The target is a putative phosphoglycerate mutase from the Terrabacteria group.

Target sequence: MTELYIVRHGETEWSKSGRHTSITDLDLTDRGVEQAQALQAQLNPNDFDLVLSSPRLRARRTAELAGFDDVVIDDDLSEWFYGDFEGKTSNEIRETHPGWRIWFNGCQGGESADQVRARLTRVMSRVRDSGVDKAICFAHGHALRVLALAWLDFPLVFGQSFPIQTASVSVLGYEKESAAVIRWNM

Starting binder sequence: MLTKEEAAELFNREARKLQARIDAMEDELAALRAAGDMDNAASVFRQTEFHKMMLKQAIKNFANLDDNDN

Co-folded model of the target and the binder:
């Protein structure tokens, strides 16, 4: 049964300031570069037979700095498309949308929760159908939480319970035959 | 955009579904123990406890407006 390693990209200026970053193709901060390089102590690229990345620069660079040279781009690993909320913090969004939570409200001009779940469910199926022992994905905070919820067959309204830090490594797998979180956020 | 009441209704509906899933896992656990299948019983027990913890945490977090989205 496949183990799926999921890695949130290293720090960017907007992850540092809490700004929603989807299509804005920011690069890593100096700290983000150091975080990505430090992943080499946790990850051996030779252990993985399937290596996927979001198309975004920050994800691709994190994979490269972690020692992964031959990533396959999967557009379905892109961050939640935030639409009108691109570049805003949650506090700024709540100034005009009181009580806003992405897990319930989605994003005006962007993706609904159902749309994001559908495409991350395709990633899950790709990984499970591949038959490899270990796969790894480099992607984004909200996208990887949705992938984890899909893996566990949990509803997206529970997404607040799965915080992910930049350059953290989490592992989805199985306990016997049941889908499980093996390691989360390190 | 969901109202506060619509969001609570959606959350409570999903929480009830997870509770029903937990109840089914409790029944499975009892059946495995009665059959003497202790390895599978141990696995189902850990999965059940994980689901219970997740439901408890989800209920707690739903009441909290401070959300770490990124």
């Amino acid at each position: 049964m496949t183990e799926l390693y999921i890695v949130r990209h290293g720090e960017t200026e907007w992850s540092k300031s809490g700004r929603h970053t989807s299509i804005t193709d920011l690069d890593l901060t100096d700290r983000g570069v150091e975080q990505a390089q430090a992943l080499q102590a946790q990850l051996n690229p030779n252990d993985f037979d399937l290596v996927l990345s979001s198309p975004r620069l920050r994800a691709r660079r994190t994979a490269e700095l972690a020692g992964f040279d031959d990533v396959v781009i999967d557009d379905d690993l892109s961050e939640w498309f935030y639409g009108d909320f691109e570049g805003k913090t949650s506090n700024e969004i709540r100034e005009t949308h009181p009580g806003w939570r992405i897990w319930f409200n989605g994003c005006q001009g962007g993706e609904s929760a159902d749309q994001v779940r559908a495409r991350l469910t395709r990633v899950m199926s790709r990984v499970r159908d591949s038959g490899v022992d270990k796969a790894i994905c480099f992607a984004h905070g909200h996208a990887l939480r949705v992938l984890a919820l899909a893996w566990l067959d949990f509803p997206l309204v529970f997404g607040q319970s799965f915080p992910i830090q930049t350059a953290s490594v989490s592992v989805l797998g199985y306990e016997k035959e049941s889908a499980a979180v093996i390691r989360w956020n390190m | 955009m969901l109202t506060k009441e619509e969001a609570a209704e959606l959350f409570n509906r999903e929480a009830r579904k997870l509770q029903a899933r937990i109840d089914a896992m409790e029944d499975e656990l009892a059946a495995l123990r009665a059959a003497g299948d202790m390895d599978n019983a141990a696995s189902v027990f850990r999965q059940t406890e994980f689901h219970k913890m997740m439901l408890k945490q989800a209920i707690k977090n739903f009441a909290n407006l401070d959300d770490n989205d990124n």

Every structure and outcome we will look at is computed rather than measured.

## Trial 1: F62V

F62V, applied to the starting binder, yields a far looser predicted binder of the target. Phe62 sits in the binder's second helix, where its ring rests against the target's Phe104 and a backbone hydrogen bond links it to the target's Arg101. With valine there, the binder cannot be placed reliably on the target, so we have no new contacts to compare. The likely explanation is that a short, branched side chain cannot replace the packing of one aromatic ring on another. The starting design remains our parent sequence, the one we edit and compare against.

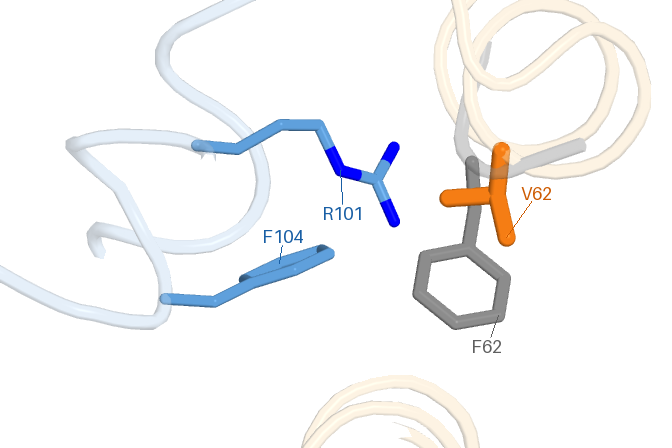
F62V is shown with the target's Arg101 and Phe104, the old side chain in gray, the new one in orange and the target's residues in blue. Here and below, any dashes link polar atoms that lie close in one sampled model; the text follows the consensus of the predictions, so the two can differ.

## Trial 2: A7Q

Variant A7Q is predicted to enhance affinity. In the binder's first helix, Ala7 simply touches the target's Phe104. Glutamine keeps that contact and also forms hydrogen bonds to the target's Asn105 and the backbone of its Gly99. Elsewhere, the binder's Leu2 now meets the target's Phe104, and the binder's Phe62 settles against the target's Arg101. We can infer that this site suits a side chain long enough to lie along the ring and reach the polar groups beside it. A7Q joins the parent sequence.

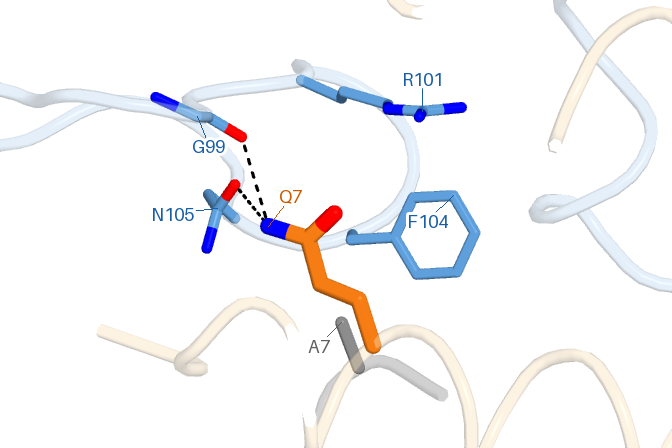
A7Q is shown with the target's Gly99, Arg101, Phe104 and Asn105.

## Trial 3: N61D

Next comes N61D, and the predicted verdict is an improved binder. Asn61, in the binder's second helix, makes a backbone hydrogen bond with the target's Gln160, lies against that residue and hydrogen-bonds to the target's Ser161. Aspartate retains all of this and fits more closely against Ser161, while the binder's Gln7 gains a hydrogen bond to the target's Arg101. Asparagine and aspartate are nearly the same shape, so the benefit may come from the charged carboxylate, a good acceptor for a serine hydroxyl. We carry N61D forward with A7Q.

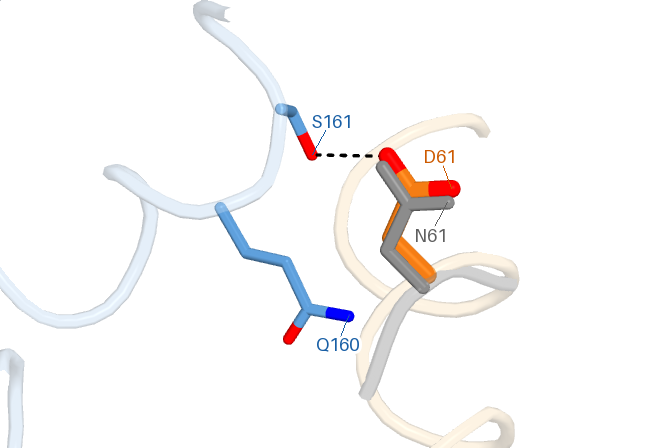
N61D is shown with the target's Gln160 and Ser161.

## Trial 4: L65N

Following L65N, the complex is predicted to be about equally stable. We are now in the binder's C-terminal tail, where Leu65 leans on the target's Arg94 and Arg101. Asparagine reaches only Arg101, and the binder's Asp61 loses its close fit against the target's Ser161. Apparently neither lost contact matters much, and this spot has no particular need for a hydrophobic side chain. The parent sequence keeps leucine.

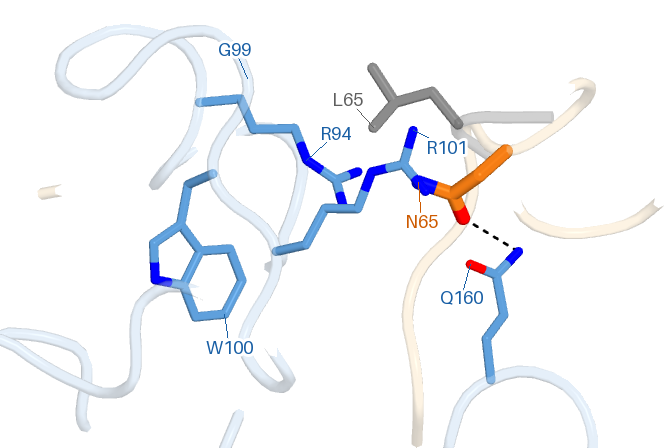
L65N is shown with the target's Arg94, Gly99, Trp100, Arg101 and Gln160.

## Trial 5: E14V

E14V, applied to the parent sequence, is expected to yield a much looser binder. Glu14, in the binder's first helix, lies against the target's Pro155 and Val157. Valine touches both and adds the target's Phe158. Farther away, the binder's Asp67 meets the target's Gln160, and the binder's Asp61 again loses its packing against the target's Ser161.

You might think a hydrophobic residue would suit such nonpolar neighbors, and the contacts do not explain so large a setback. Valine's poor fit to helices could contribute, as could the loss of negative charge. Glutamate stays.

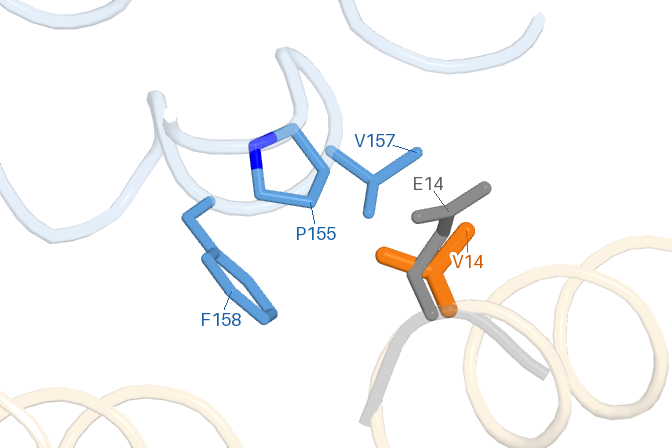
E14V is shown with the target's Pro155, Val157 and Phe158.

## Trial 6: E14R

Variant E14R is computed to lower affinity. Arginine, like glutamate, rests on the target's Pro155 and Val157. The binder's Asn70 gains a backbone hydrogen bond with the target's Arg8, while the binder's Leu10 and Asp61 lose their packing against the target's Phe104 and Ser161, respectively. Arginine is comfortable in a helix, so helix preference cannot explain both results at position 14. Taken together, they suggest that glutamate's charge or shape matters, although we see no salt bridge from it to the target. The parent sequence is unchanged.

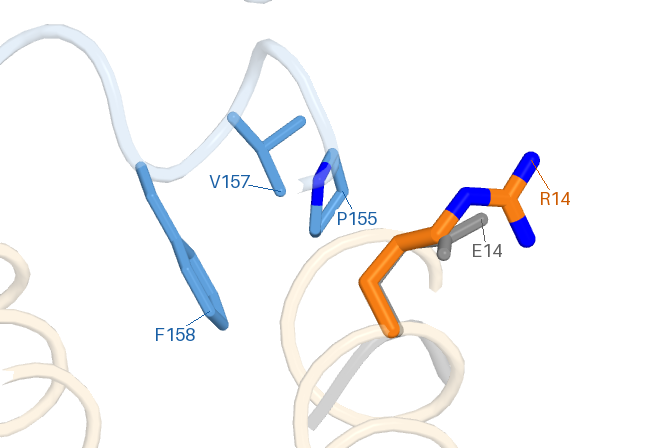
E14R is shown with the target's Pro155, Val157 and Phe158.

## Trial 7: R21V

For R21V, the predicted verdict is a roughly equivalent binder. Arg21, farther along the binder's first helix, forms a salt bridge with the target's Asp153, whereas valine makes no lasting contact with the target. Meanwhile, a salt bridge appears between the binder's Asp39 and the target's Lys176, and the binder's Asp61 sits less snugly on the target's Ser161. Perhaps the new bridge offsets the old, or perhaps the old one was worth little, as is common when water competes for the charges. We keep Arg21.

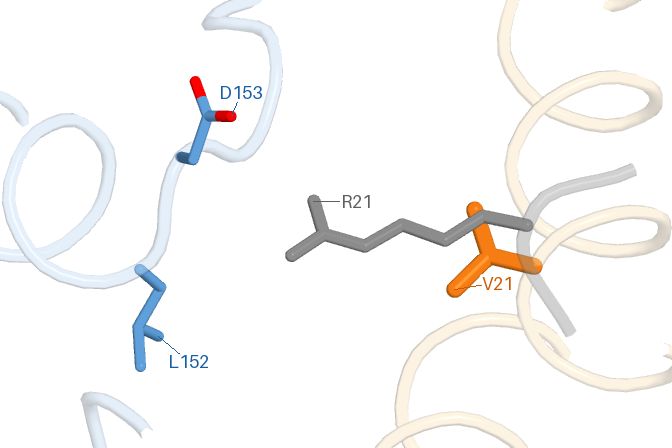
R21V is shown with the target's Leu152 and Asp153.

## Trial 8: D66L

After D66L, the modelled complex is about as stable as before. Asp66, in the binder's tail, has no consistent partner on the target, and leucine only grazes the target's Arg101. Other contacts shift. The binder's Leu65 meets the target's Gln160, and the binder's Asp69 forms a salt bridge with Arg101. In exchange, the binder's Phe62 lets go of Arg101, and the binder's Leu2 loses a backbone hydrogen bond with the target's Asn105. These changes seem to balance, and the edit is not carried forward.

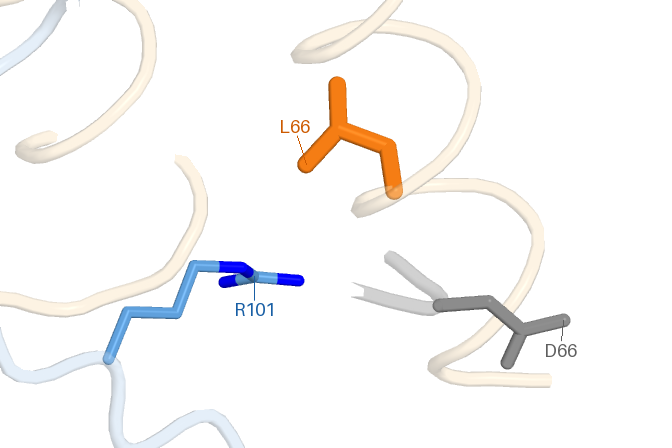
D66L is shown with the target's Arg101, with the old binder laid onto the new pose.

## Trial 9: L10F

Applying L10F yields a looser predicted binder. Leu10, in the binder's first helix, fits against the target's Phe104 and Val157, and phenylalanine touches those same residues. The binder's Gln7 loses its hydrogen bond to the target's Arg101, while the binder's Asn70 gains a backbone hydrogen bond with the target's Arg8. One reasonable reading is that leucine already fills this space, so the ring adds bulk without finding a new partner. Leucine stays.

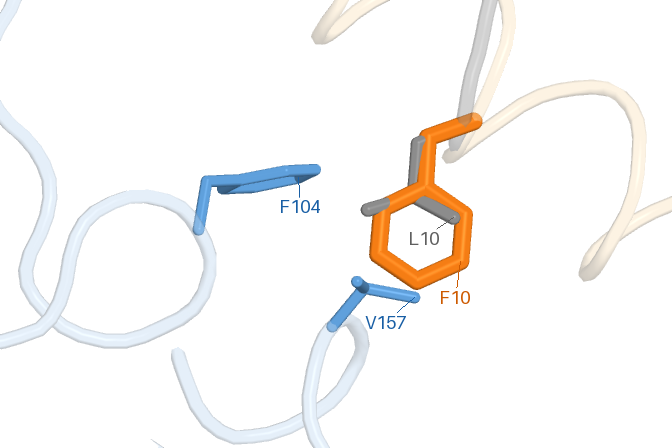
L10F is shown with the target's Phe104 and Val157.

## Trial 10: L18F

Variant L18F is predicted to raise affinity. Leu18, also in the binder's first helix, reaches only the target's Phe158. Phenylalanine keeps that contact and extends to the target's Phe154 and Pro155, and the binder's Gln47 picks up a hydrogen bond to the target's Glu175. Notice that this is the same substitution we just saw at position 10. Here the ring appears to have uncovered surface within reach, and both aromatic and proline rings make good partners for it. L18F joins A7Q+N61D in the parent sequence.

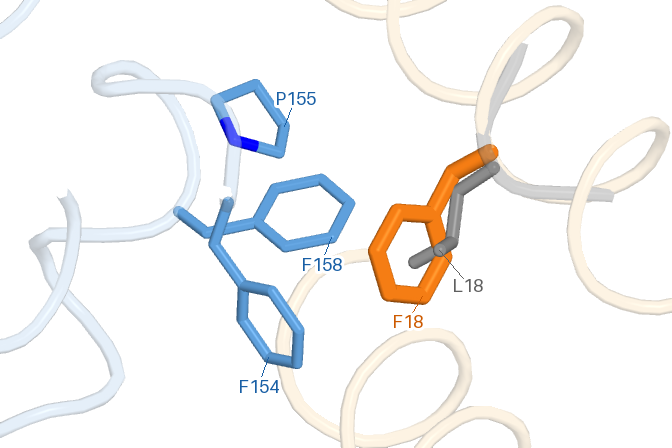
L18F is shown with the target's Phe154, Pro155 and Phe158.

## Trial 11: N68Y

We come to N68Y, where the computed verdict is an essentially equivalent binder. Asn68, in the binder's tail, just brushes the target's Arg145. Tyrosine lies against the target's Arg8, Pro163, Ile164 and Gln165, with hydrogen bonds to Arg8 and the Ile164 backbone. Neighboring tail residues gain hydrogen bonds to the target's Arg94, Gln160 and Trp103, though the binder's Phe50 loses touch with the target's Val181. All that new contact brings no clear benefit, possibly because pinning down a flexible tail has a cost of its own. We keep asparagine.

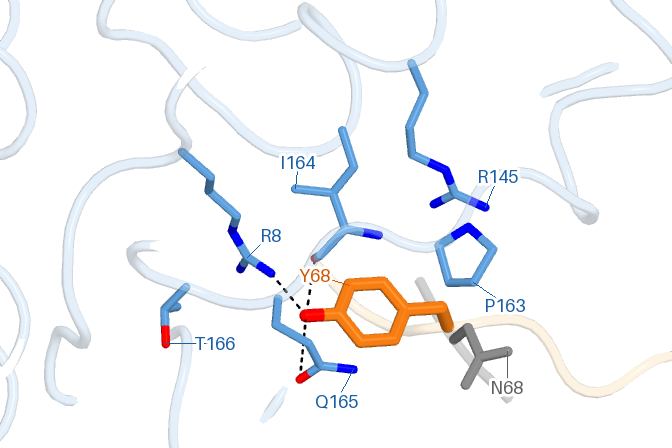
N68Y is shown with the target's Arg8, Arg145, Pro163, Ile164, Gln165 and Thr166.

## Trial 12: N70S

Following N70S, the predicted stability of the complex is about the same. Asn70, the binder's last residue, hydrogen-bonds to the target's Arg8 and Tyr82 and rests against its His142. The shorter serine holds on to none of them. Chain ends are often mobile, so those contacts probably contribute little, however convincing they look. The parent sequence stays as it is.

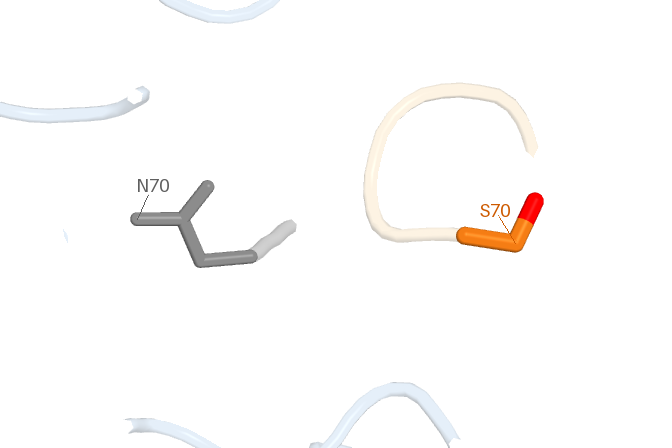
N70S is shown with the old binder laid onto the new pose and no target residue close enough to draw.

## Trial 13: F50Y

F50Y yields a binder predicted to be on a par with the parent sequence. Phe50, in the binder's second helix, sits on a hydrophobic patch formed by the target's Leu152, Phe154 and Val181. Tyrosine keeps Phe154 and Val181 but loses Leu152, whose backbone now takes a hydrogen bond from the binder's Arg21. The binder's Arg46 also stops packing against the target's Glu175. The shared ring seems to do the work, with the hydroxyl merely tolerated. Phenylalanine stays.

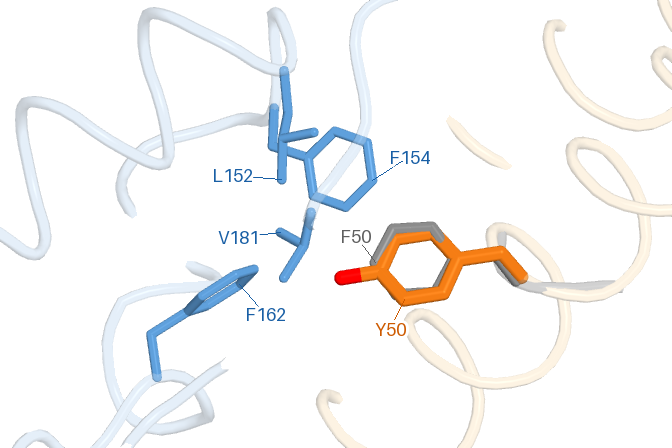
F50Y is shown with the target's Leu152, Phe154, Phe162 and Val181.

## Trial 14: N40D

Variant N40D is expected to leave affinity about where it was. Asn40, early in the binder's second helix, touches the target's Lys176, and aspartate turns that contact into a salt bridge. The binder's Arg46 again loses its packing against the target's Glu175. Pairing opposite charges sounds attractive, but here it may only repay the cost of drawing them away from water. We keep Asn40.

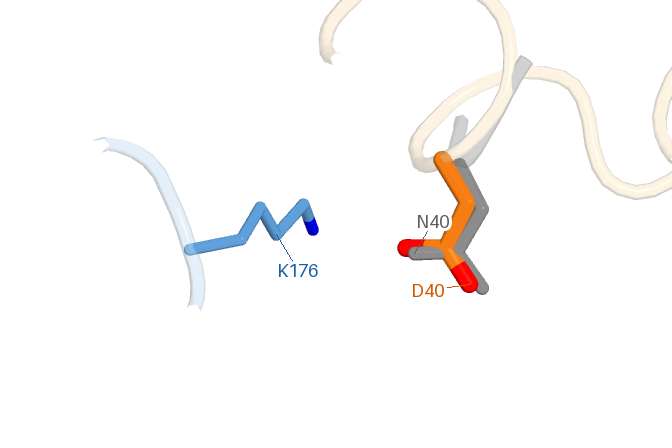
N40D is shown with the target's Lys176.

## Trial 15: R46Q

For R46Q, the predicted verdict is a comparable binder. Arg46, in the binder's second helix, lies against the target's Glu175 and forms a salt bridge with it. Glutamine preserves the packing without the charge pair, and the binder's Asn40 gains a hydrogen bond to the target's Lys176. As at position 21, a salt bridge appears to be dispensable or easily compensated. The parent sequence keeps arginine.

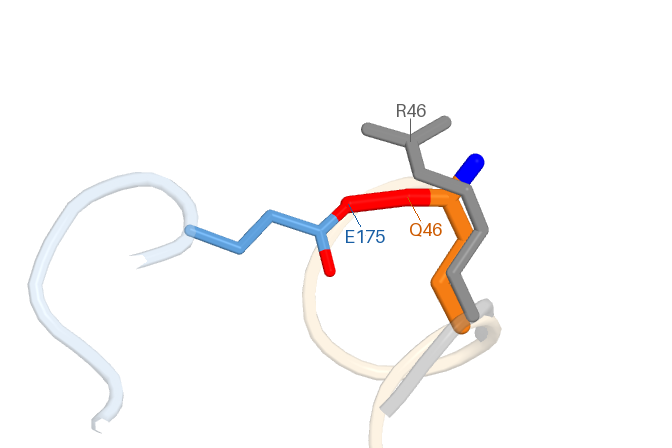
R46Q is shown with the target's Glu175.

## What this target wants

The best design overall is A7Q+N61D+L18F, which is predicted to bind far better than the start and has a confidently modelled interface.

Final binder sequence: MLTKEEQAELFNREARKFQARIDAMEDELAALRAAGDMDNAASVFRQTEFHKMMLKQAIKDFANLDDNDN

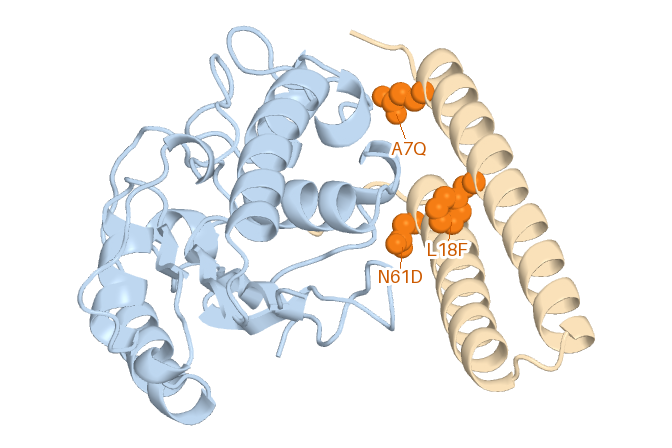
The whole final complex is shown with the target in pale blue, the binder in pale orange and the side chains changed by A7Q+N61D+L18F as orange spheres.

The predictions favor a binder that covers the target's Phe104, Phe154, Pro155, Val157 and Phe158 with side chains of the appropriate size. On the binder, that means aromatic rings at positions 18 and 62, and leucine at 10. Either phenylalanine or tyrosine serves at 50. The binder's Phe11, Met54 and Ala58 also lie on this surface, though no trial tests them.

Around that core, the predictions favor particular polar residues on the binder: glutamine at 7, reaching the target's Gly99 and Asn105, aspartate at 61, against the target's Gln160 and Ser161, and glutamate at 14, for reasons the contacts leave open.

They argue against valine at 62, valine or arginine at 14, and phenylalanine at 10. They are largely indifferent to the individual salt bridges at 21, 40 and 46, and to the edits tried in the tail. So when you design for this target, look first to the fit of the helices on the hydrophobic surface and to the hydrogen bonds at its border, because that is where the predicted gains lie.